# Mutating a Minibinder Against the Molybdopterin Synthase Sulfur Carrier Subunit

The target is the bacterial molybdopterin synthase sulfur carrier subunit.

Target sequence: MKVNVLAFGIAKEIVGGSTVEVELTSDATVGELRAELEEQYPRLAQLASFMIAVNNEYAVADNALQQRDEIAIIPPVSGG

Starting binder, the first template: SSPRLDRAVQAAINFILQQLIRERDDLLRRGSYTRAEIERRARQIIGELFDDFSEERRQEIFDEIMSRFDEYLRQ

Predicted structure:
């Protein structure tokens, strides 16, 4: 299963563009996507945290993914 | 939905809205909440996430976020 991941802010520089394609197993979860992204892009693992949104909603590790899902990674923002 | 706000932007808008709600709750606990502070934070975060967008588009995003924030408070 291939999913397309949209990136914002500094995440664009880390993954080398506004989108990145990630190969996953056919029954992958959000947690597995996070692990794959951090493996392929070690600088993502160095952020304090980043968020994964699926279909415009906050996602948790156990959420299942489908190839047609709209996925975004959102880096931590300053301050707060 | 607005044709000027695509699905990728909607995901980031939802993130910003949730962040602003959390920051409001923190400010209320500390007795220091003002709407002006939330507006300042919204503009700062928009500048960080949408750094490659035009000022016009960042203003549209700001207006949308503050509209959703105010609607959240009315419920």
């Amino acid at each position: 299963m291939k999913v397309n991941v949209l990136a914002f802010g500094i995440a664009k520089e880390i993954v080398g563009g506004s989108t990145v394609e990630v190969e996953l197993t056919s029954d992958a979860t959000v947690g597995e996507l996070r692990a794959e992204l951090e493996e392929q892009y070690p600088r993502l693992a160095q952020l304090a945290s980043f968020m994964i949104a699926v279909n415009n909603e906050y996602a948790v590790a156990d959420n299942a993914l489908q190839q047609r899902d709209e996925i975004a990674i959102i880096p931590p923002v300053s301050g707060g | 939905s607005s044709p000027r706000l695509d699905r990728a932007v909607q995901a980031a808008i939802n993130f910003i809205l949730q962040q602003l709600i959390r920051e409001r709750d923190d400010l209320l606990r500390r007795g220091s909440y003002t709407r002006a502070e939330i507006e300042r934070r919204a503009r700062q975060i928009i500048g960080e996430l949408f750094d490659d967008f035009s000022e016009e588009r960042r203003q549209e995003i700001f207006d949308e976020i503050m509209s959703r924030f105010d609607e959240y408070l009315r419920q």

Every structure and every change in affinity below is a computer prediction; nothing here has been measured.

## 1. Arg7 and Ala8

Problem: On the binder's first helix, Arg7 packs against the target's Glu70 and forms a salt bridge with it, while Ala8 packs on the target's Leu6. Evaluate the effect of proline in place of Arg7 and arginine in place of Ala8 on the predicted affinity of the binder for the target.

Solution: No discernible effect on predicted affinity, so the template is unchanged. Pro7 makes only slight contact with the target's Leu6, Asn56 and Glu70; Arg8 still packs on Leu6. Proline has no charge to offer Glu70, so the salt bridge seems dispensable in this mutant.

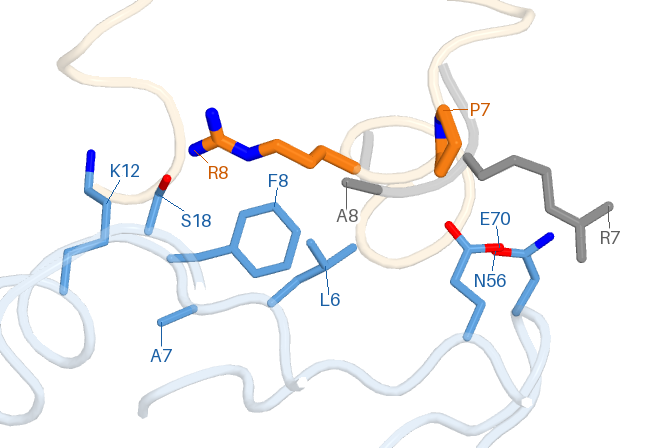
Proline in place of Arg7 and arginine in place of Ala8, near the target's Leu6, Asn56 and Glu70 (old side chains gray, new ones orange, target residues blue). Here and below, any dashes link polar atoms that lie close in one sampled model; the description keeps to bonds found in a majority of the models.

## 2. Arg41 and Leu49

Problem: Both residues sit on the binder's second helix. The Arg41 side chain hydrogen-bonds to the backbone of the target's Ser78 and packs on Gly79 and Gly80. Leu49 packs on the target's Phe8, Ile74, Pro75 and Val77, and its backbone hydrogen-bonds with that of Gly9. Is the effect of glutamate in place of Arg41 and glycine in place of Leu49 on predicted affinity positive, negative, or null?

Solution: Negative, and strongly so, by prediction. The template stays. The model gives no reliable placement for this mutant, so its new contacts cannot be read. Glycine has no side chain to fill leucine's greasy pocket, which probably contributes, but the charge reversal at position 41 is not ruled out.

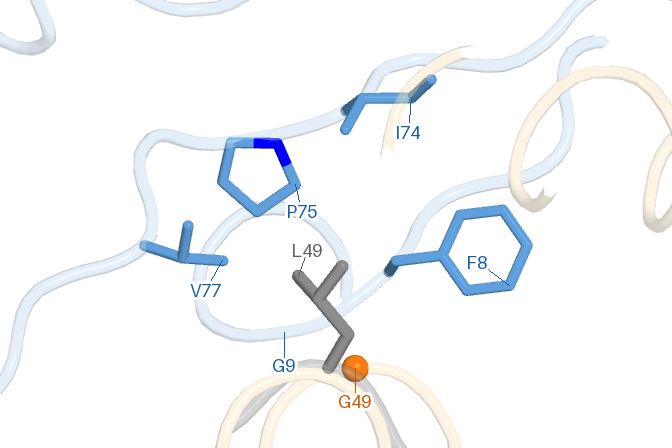
Glycine in place of Leu49, with the target's Phe8, Gly9, Ile74, Pro75 and Val77.

## 3. Phe15 and Glu48

Problem: Phe15, on the binder's first helix, packs on the target's Met51, Ile74 and Val77. Glu48, on the second, packs on the target's Val77 and Ser78, and its side chain hydrogen-bonds to both the backbone and the side chain of Ser78. Is the interaction with the target likely to be reinforced by leucine in place of Phe15 and glutamine in place of Glu48?

Solution: No, it is likely left as is, the prediction says, and the template is kept. Leu15 packs on the target's Met51, Tyr58 and Ile74. Gln48 only grazes Gly9 and Val77, and the binder's Arg41 no longer packs on Gly79. Leucine is still hydrophobic, which may help the mutant hold level despite the lost hydrogen bonds.

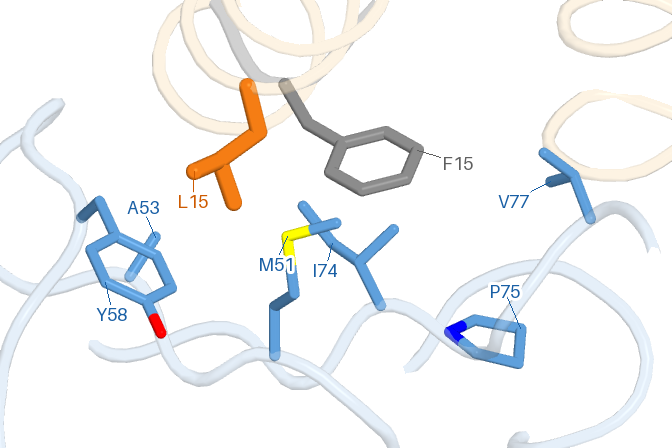
Leucine in place of Phe15, with the target's Met51, Tyr58, Ile74 and Val77.

## 4. Ala8 and Arg41

Problem: In the template, Ala8 on the first helix packs on the target's Leu6; on the second helix, Arg41 holds the backbone of the target's Ser78 through its side chain and packs on Gly79 and Gly80. Sorry for my English, but I want to ask: after the mutations to phenylalanine in place of Ala8 and asparagine in place of Arg41, is the predicted binding to the target going down?

Solution: Yes, predicted binding goes down, and the template stays. No dependable arrangement of the mutant emerges, so the contacts cannot say why. A bulky aromatic ring may fit poorly where alanine was, but the two mutations are not separated.

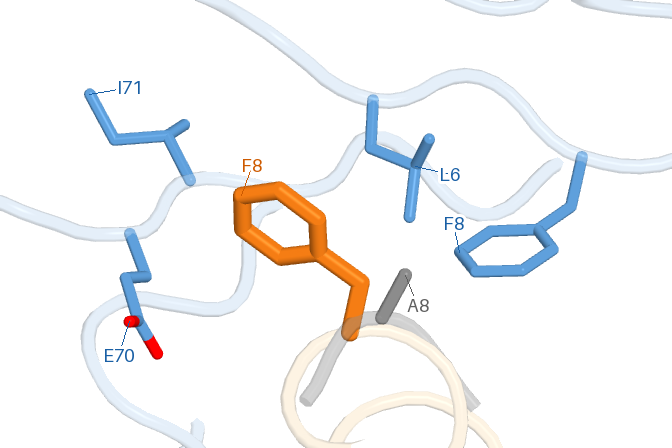
Phenylalanine in place of Ala8, with the target's Leu6, Phe8 and Glu70.

## 5. Arg7 and Asp52

Problem: Arg7, on the first helix, has its salt bridge with the target's Glu70. Asp52, in the loop after the second helix, has one with the target's Lys12. I'd welcome your opinion on whether tyrosine in place of Arg7 and tryptophan in place of Asp52 pushes the predicted affinity of the binder up or down.

Solution: Down, according to the prediction; the template is retained. The mutant's position on the target is too uncertain to list new contacts. Neither aromatic residue carries a charge, so both salt bridges are presumably lost.

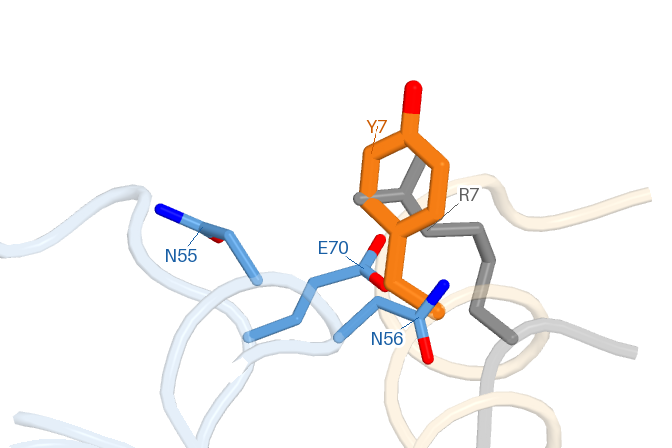
Tyrosine in place of Arg7, with the target's Asn55, Asn56 and Glu70.

## 6. Phe15 and Asp52

Problem: Phe15 on the first helix packs on the target's Met51, Ile74 and Val77, and the loop residue Asp52 is salt-bridged to the target's Lys12. Evaluate the effect of tyrosine in place of Phe15 and glutamate in place of Asp52 on the predicted affinity of the binder for the target.

Solution: No discernible effect on predicted affinity. The template does not change. Tyr15 keeps all three contacts and adds the target's Tyr58; Glu52 keeps the salt bridge and also packs on Lys12. Both mutations are conservative, one keeping the aromatic ring and the other the negative charge, which likely explains the level result.

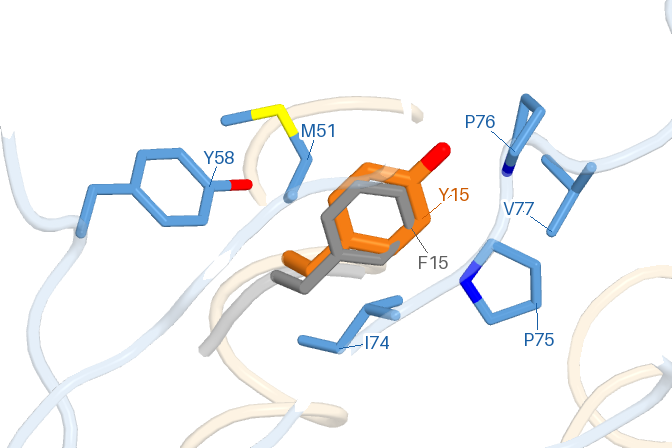
Tyrosine in place of Phe15, with the target's Met51, Tyr58, Ile74 and Val77.

## 7. Ala8 and Gln19

Problem: Both residues are on the binder's first helix. Ala8 packs on the target's Leu6; Gln19 has no steady contact with the target. Is the effect of glutamate in place of each on predicted affinity positive, negative, or null?

Solution: Null, as far as the prediction can tell, and the template remains. Glu8 still packs on Leu6, and Glu19 touches nothing steadily. Position 8 apparently accepts a charged side chain while keeping its one contact.

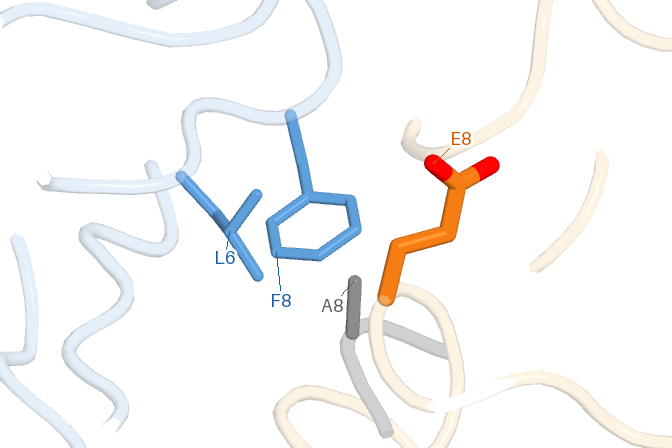
Glutamate in place of Ala8, with the target's Leu6 and Phe8.

## 8. Ala12 and Phe15

Problem: On the first helix, Ala12 packs on the target's Phe8, and Phe15 on the target's Met51, Ile74 and Val77. Is the interaction with the target likely to be reinforced by tryptophan in place of Ala12 and leucine in place of Phe15?

Solution: No, it is likely undermined, by prediction, and the template stays. The mutant has no trustworthy placement. Leucine at position 15 held level in mutant 3, alongside a different partner, so suspicion leans towards Trp12, whose large side chain may crowd the space beside Phe8.

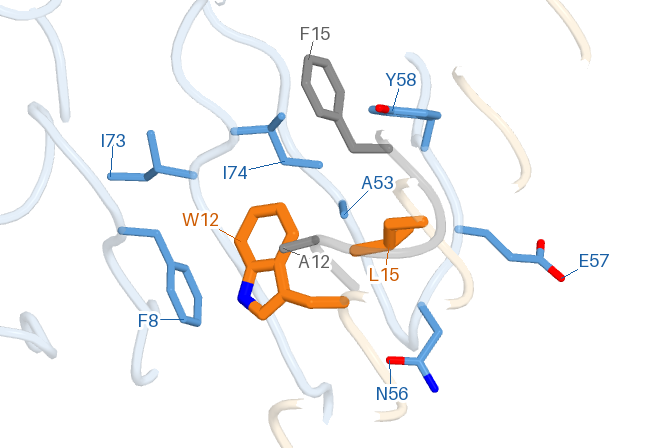
Tryptophan in place of Ala12 and leucine in place of Phe15, with the target's Phe8, Tyr58 and Ile74.

## 9. Gln10 and Asp51

Problem: Gln10, on the first helix, only brushes the target's Asn56. Asp51, in the loop, makes a salt bridge with the target's Lys12. Sorry for my English, but I want to ask: after the mutations to glutamate in place of Gln10 and tryptophan in place of Asp51, is the predicted binding to the target going down?

Solution: No, predicted binding stays level, and so does the template. Glu10 packs on Asn56. Trp51 gives up the salt bridge but packs on the target's Gly9 and hydrogen-bonds to its backbone. These new contacts may offset the lost charge pair.

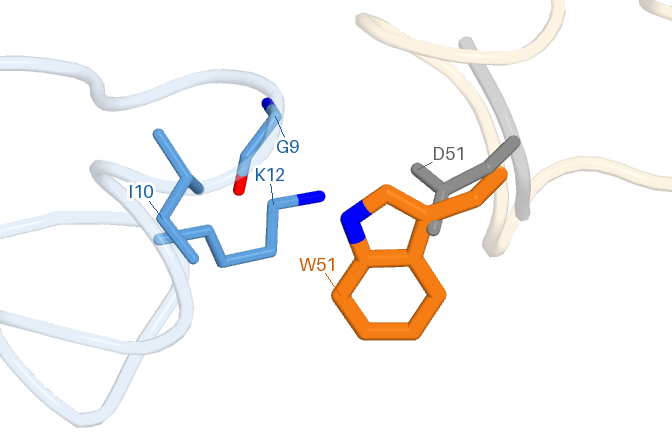
Tryptophan in place of Asp51, with the target's Gly9 and Lys12.

## 10. Gln10 and Glu23

Problem: On the first helix, Gln10 makes slight contact with the target's Asn56, and Glu23 has no steady contact. I'd welcome your opinion on whether phenylalanine in place of Gln10 and arginine in place of Glu23 pushes the predicted affinity of the binder up or down.

Solution: Neither direction, it seems from the prediction. The template is kept. Phe10 touches Asn56 as lightly as before, Arg23 grazes the target's Gly79, and the binder's Arg41 stops packing on Gly79. Phenylalanine finds no hydrophobic partner here, which fits the lack of gain.

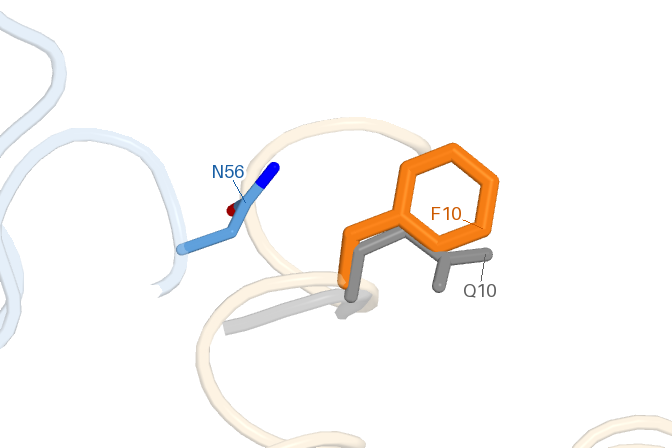
Phenylalanine in place of Gln10, with the target's Asn56.

## 11. Arg7 and Leu49

Problem: Arg7 on the first helix pairs with the target's Glu70. Leu49 on the second packs on the target's Phe8, Ile74, Pro75 and Val77 and shares a backbone hydrogen bond with Gly9. Evaluate the effect of leucine in place of Arg7 and serine in place of Leu49 on the predicted affinity of the binder for the target.

Solution: Predicted affinity decreases, by a large margin, and the template stands. No contacts can be read with confidence. Serine is small and polar, a likely poor match for the hydrophobic surface that Leu49 covers, though Leu7 also removes a charge.

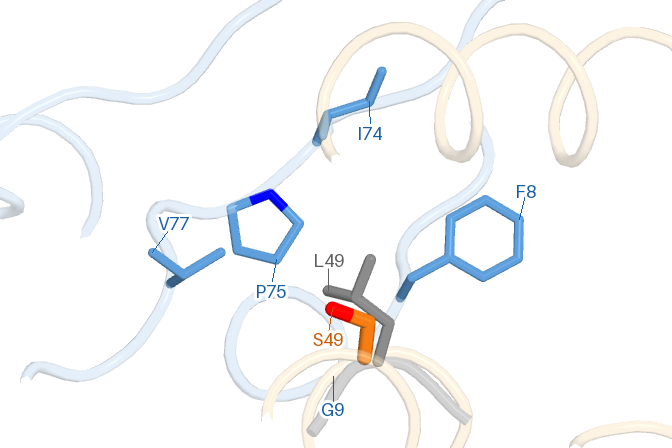
Serine in place of Leu49, with the target's Phe8, Gly9, Ile74, Pro75 and Val77.

## 12. Glu23 and Arg41

Problem: Glu23, on the first helix, has no steady contact. Arg41, on the second, hydrogen-bonds through its side chain to the backbone of the target's Ser78 and packs on Gly79 and Gly80. Is the effect of arginine in place of Glu23 and valine in place of Arg41 on predicted affinity positive, negative, or null?

Solution: Null, by prediction; the template is unchanged. Val41 packs only on Gly79, but the Arg23 side chain hydrogen-bonds to the backbone of Gly79, and the binder's Gln44 and Ile45 now pack there too. The new contacts may compensate for those lost with Arg41.

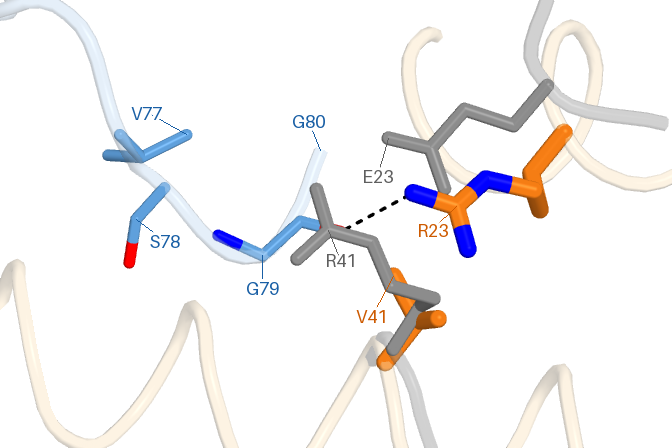
Arginine in place of Glu23 and valine in place of Arg41, with the target's Ser78, Gly79 and Gly80.

## 13. Ala8 and Asp52

Problem: Ala8 of the first helix packs on the target's Leu6, and Asp52 of the loop forms a salt bridge with the target's Lys12. Is the interaction with the target likely to be reinforced by tyrosine in place of both?

Solution: No, the prediction is that it is likely undermined, and the template stays. The modelled complex is too unsure to show what either tyrosine touches. Tyr52 lacks the negative charge that pairs with Lys12, a plausible part of the loss, while Tyr8 adds bulk.

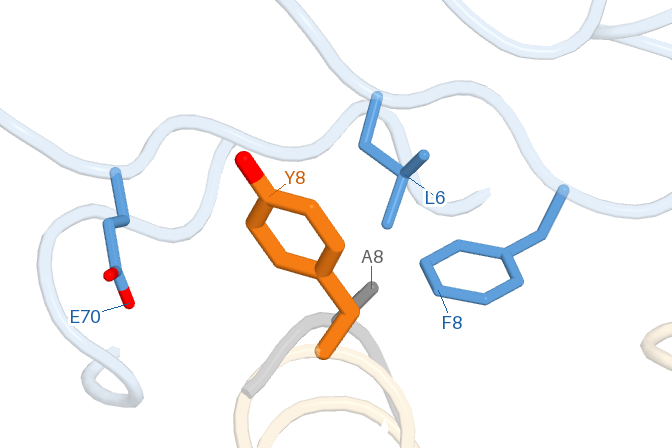
Tyrosine in place of Ala8, with the target's Leu6, Phe8 and Glu70.

## 14. Arg7 and Leu49

Problem: The template has Arg7 salt-bridged to the target's Glu70, and Leu49 buried against the target's Phe8, Ile74, Pro75 and Val77 with a backbone hydrogen bond to Gly9. Sorry for my English, but I want to ask: after the mutations to tryptophan in place of Arg7 and lysine in place of Leu49, is the predicted binding to the target going down?

Solution: Yes, predicted binding goes down a long way. The template is retained. Again the new contacts are unreadable. Lysine's charge is probably unwelcome among hydrophobic residues, although Trp7 may add to the damage.

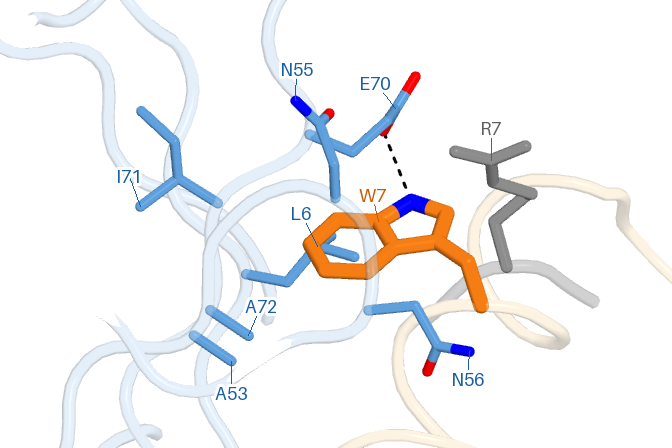
Tryptophan in place of Arg7, with the target's Leu6, Asn56 and Glu70.

## 15. Arg7 and Asp52

Problem: Arg7 on the first helix and Asp52 in the loop each form a salt bridge, with the target's Glu70 and Lys12 respectively. I'd welcome your opinion on whether lysine in place of both pushes the predicted affinity of the binder up or down.

Solution: Down, the prediction suggests, and the template holds. No reliable contacts are available. Lys7 keeps the positive charge, whereas Lys52 would set like charge against the target's Lys12, so the second mutation is the likelier culprit.

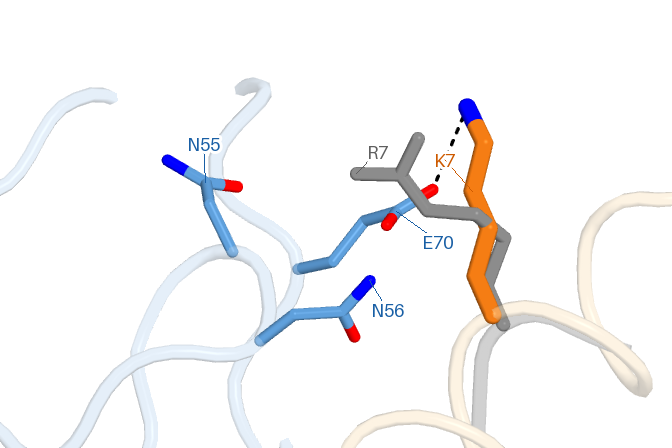
Lysine in place of Arg7, with the target's Asn55, Asn56 and Glu70.

## 16. Gln44 and Leu49

Problem: On the second helix, Gln44 lightly touches the target's Ser78, while Leu49 packs on the target's Phe8, Ile74, Pro75 and Val77 and hydrogen-bonds backbone to backbone with Gly9. Evaluate the effect of asparagine in place of Gln44 and isoleucine in place of Leu49 on the predicted affinity of the binder for the target.

Solution: No discernible effect on predicted affinity, and no change of template. Asn44 has no steady contact. Ile49 keeps Phe8, Val77 and the backbone hydrogen bond, but not Ile74 or Pro75; the binder's Ala12 also loses Phe8. Isoleucine matches leucine in size and hydrophobicity, which probably limits the cost.

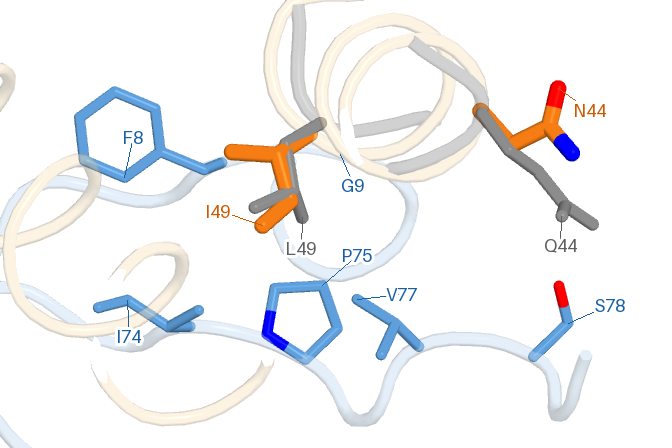
Asparagine in place of Gln44 and isoleucine in place of Leu49, with the target's Phe8, Gly9, Ile74, Val77 and Ser78.

## 17. Ala8 and Val9

Problem: On the first helix, Ala8 packs on the target's Leu6, and Val9 just grazes the target's Phe8. Is the effect of arginine in place of Ala8 and isoleucine in place of Val9 on predicted affinity positive, negative, or null?

Solution: Positive, and by a large predicted margin. This mutant becomes the template, carrying Arg8 and Ile9 forward. Arg8 packs on Leu6 as alanine did; Ile9 now packs on Phe8, while Arg7 stops packing on Glu70. Isoleucine's extra hydrophobic bulk may help, but the pair is not separated, and these contacts look modest for so large a gain.

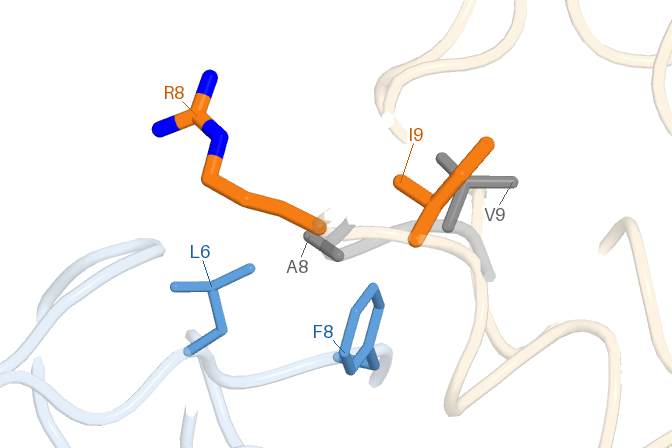
Arginine in place of Ala8 and isoleucine in place of Val9, with the target's Leu6 and Phe8.

## 18. Gln10 and Glu48

Problem: In the new template, Gln10 on the first helix barely meets the target's Asn56. Glu48 on the second packs on the target's Ser78, and its side chain hydrogen-bonds to that residue's backbone and side chain. Is the interaction with the target likely to be reinforced by arginine in place of Gln10 and methionine in place of Glu48?

Solution: No, it is likely undermined, and severely, by prediction. The template with Arg8 and Ile9 stays. Arg10 packs on Asn56 and Met48 on Val77. The binder's Gln19 gains packing on Val77, and Arg41 shifts its hydrogen bond from the backbone of Ser78 to that of Val77. Methionine cannot replace glutamate's hydrogen bonds, but mutant 3 lost them without harm, so the contacts do not fully explain the drop.

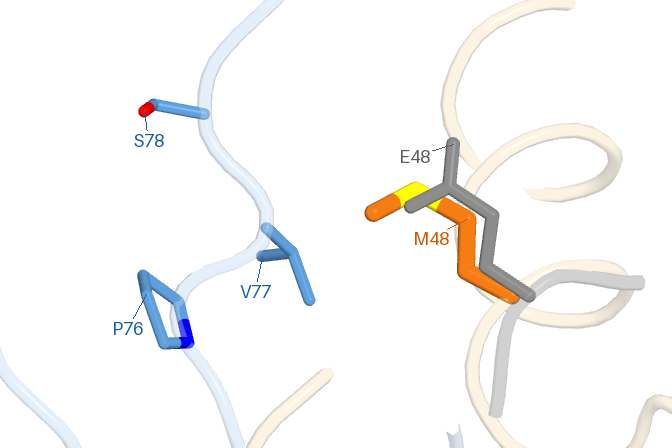
Methionine in place of Glu48, with the target's Val77 and Ser78.

## 19. Leu5 and Ala12

Problem: Leu5, in the loop before the first helix, has no steady contact with the target. Ala12, on that helix, packs on the target's Phe8. Sorry for my English, but I want to ask: after the mutations to glycine in place of Leu5 and proline in place of Ala12, is the predicted binding to the target going down?

Solution: No, it goes up instead, by a large predicted margin, and this mutant becomes the template. Gly5 still touches nothing steadily. Pro12 packs on both Phe8 and Ile74, though the binder's Ile9 and Leu49 give up their packing on Phe8. Proline's added hydrophobic surface may contribute, but the contacts alone do not account for the size of the gain.

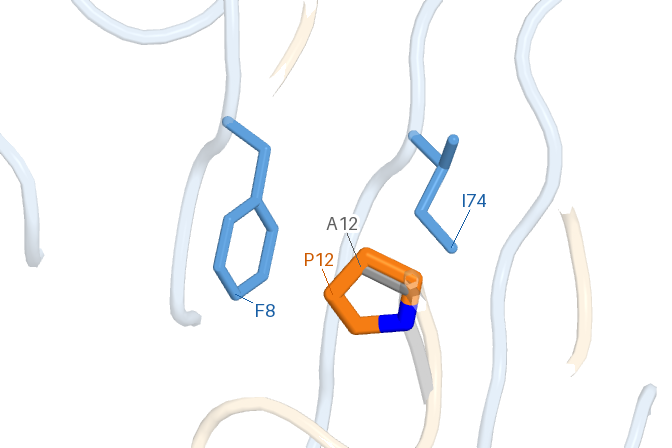
Proline in place of Ala12, with the target's Phe8 and Ile74.

## The final design

The last mutant is the best overall by prediction. It differs from the start by Gly5, Arg8, Ile9 and Pro12.

Final binder: SSPRGDRRIQAPINFILQQLIRERDDLLRRGSYTRAEIERRARQIIGELFDDFSEERRQEIFDEIMSRFDEYLRQ

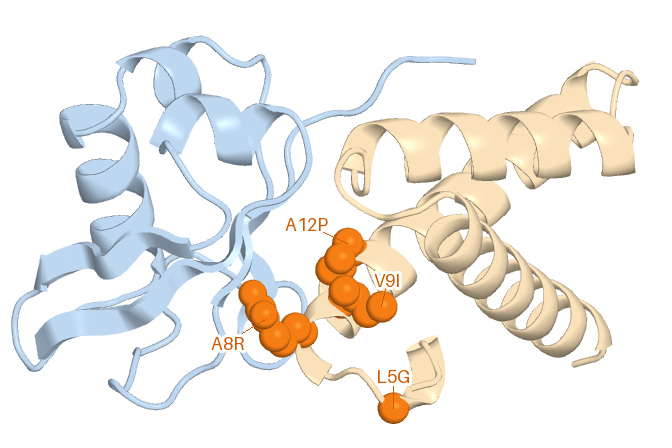
The whole final complex, with the target pale blue, the binder pale orange, and the side chains that differ from the start as orange spheres.

## What this target wants from a binder

The predictions favor a hydrophobic core, charged residues at its edge, and polar residues facing the target's tail.

Position 49 gives the clearest lesson. Leucine or isoleucine suits the surface formed by the target's Ile74, Pro75 and Val77; glycine, serine and lysine all come with large predicted losses, though each had a partner mutation. Position 15 wants a sizeable hydrophobic side chain: phenylalanine, tyrosine and, in one of two mutants, leucine hold up.

At position 12, proline belongs to a strongly improved pair and tryptophan to a weakened one, so compact looks safer than bulky. Position 8 tolerates arginine and glutamate; phenylalanine and tyrosine appear only in weakened pairs. Isoleucine at position 9 arrives with a large gain, shared with Arg8.

Near the target's Lys12, keep a negative charge at position 52: glutamate works, while tryptophan, tyrosine and lysine accompany losses. Position 51 is more forgiving, since tryptophan finds other contacts. Arg7 can pair with the target's Glu70, but its importance is unsettled.

Facing Ser78 and Gly79, Arg41 and Glu48 supply hydrogen bonds. Each has one tolerated replacement, so they are useful rather than proven essential; methionine at 48 is best avoided until tested apart from Arg10. Testing the paired mutations singly is the natural next step.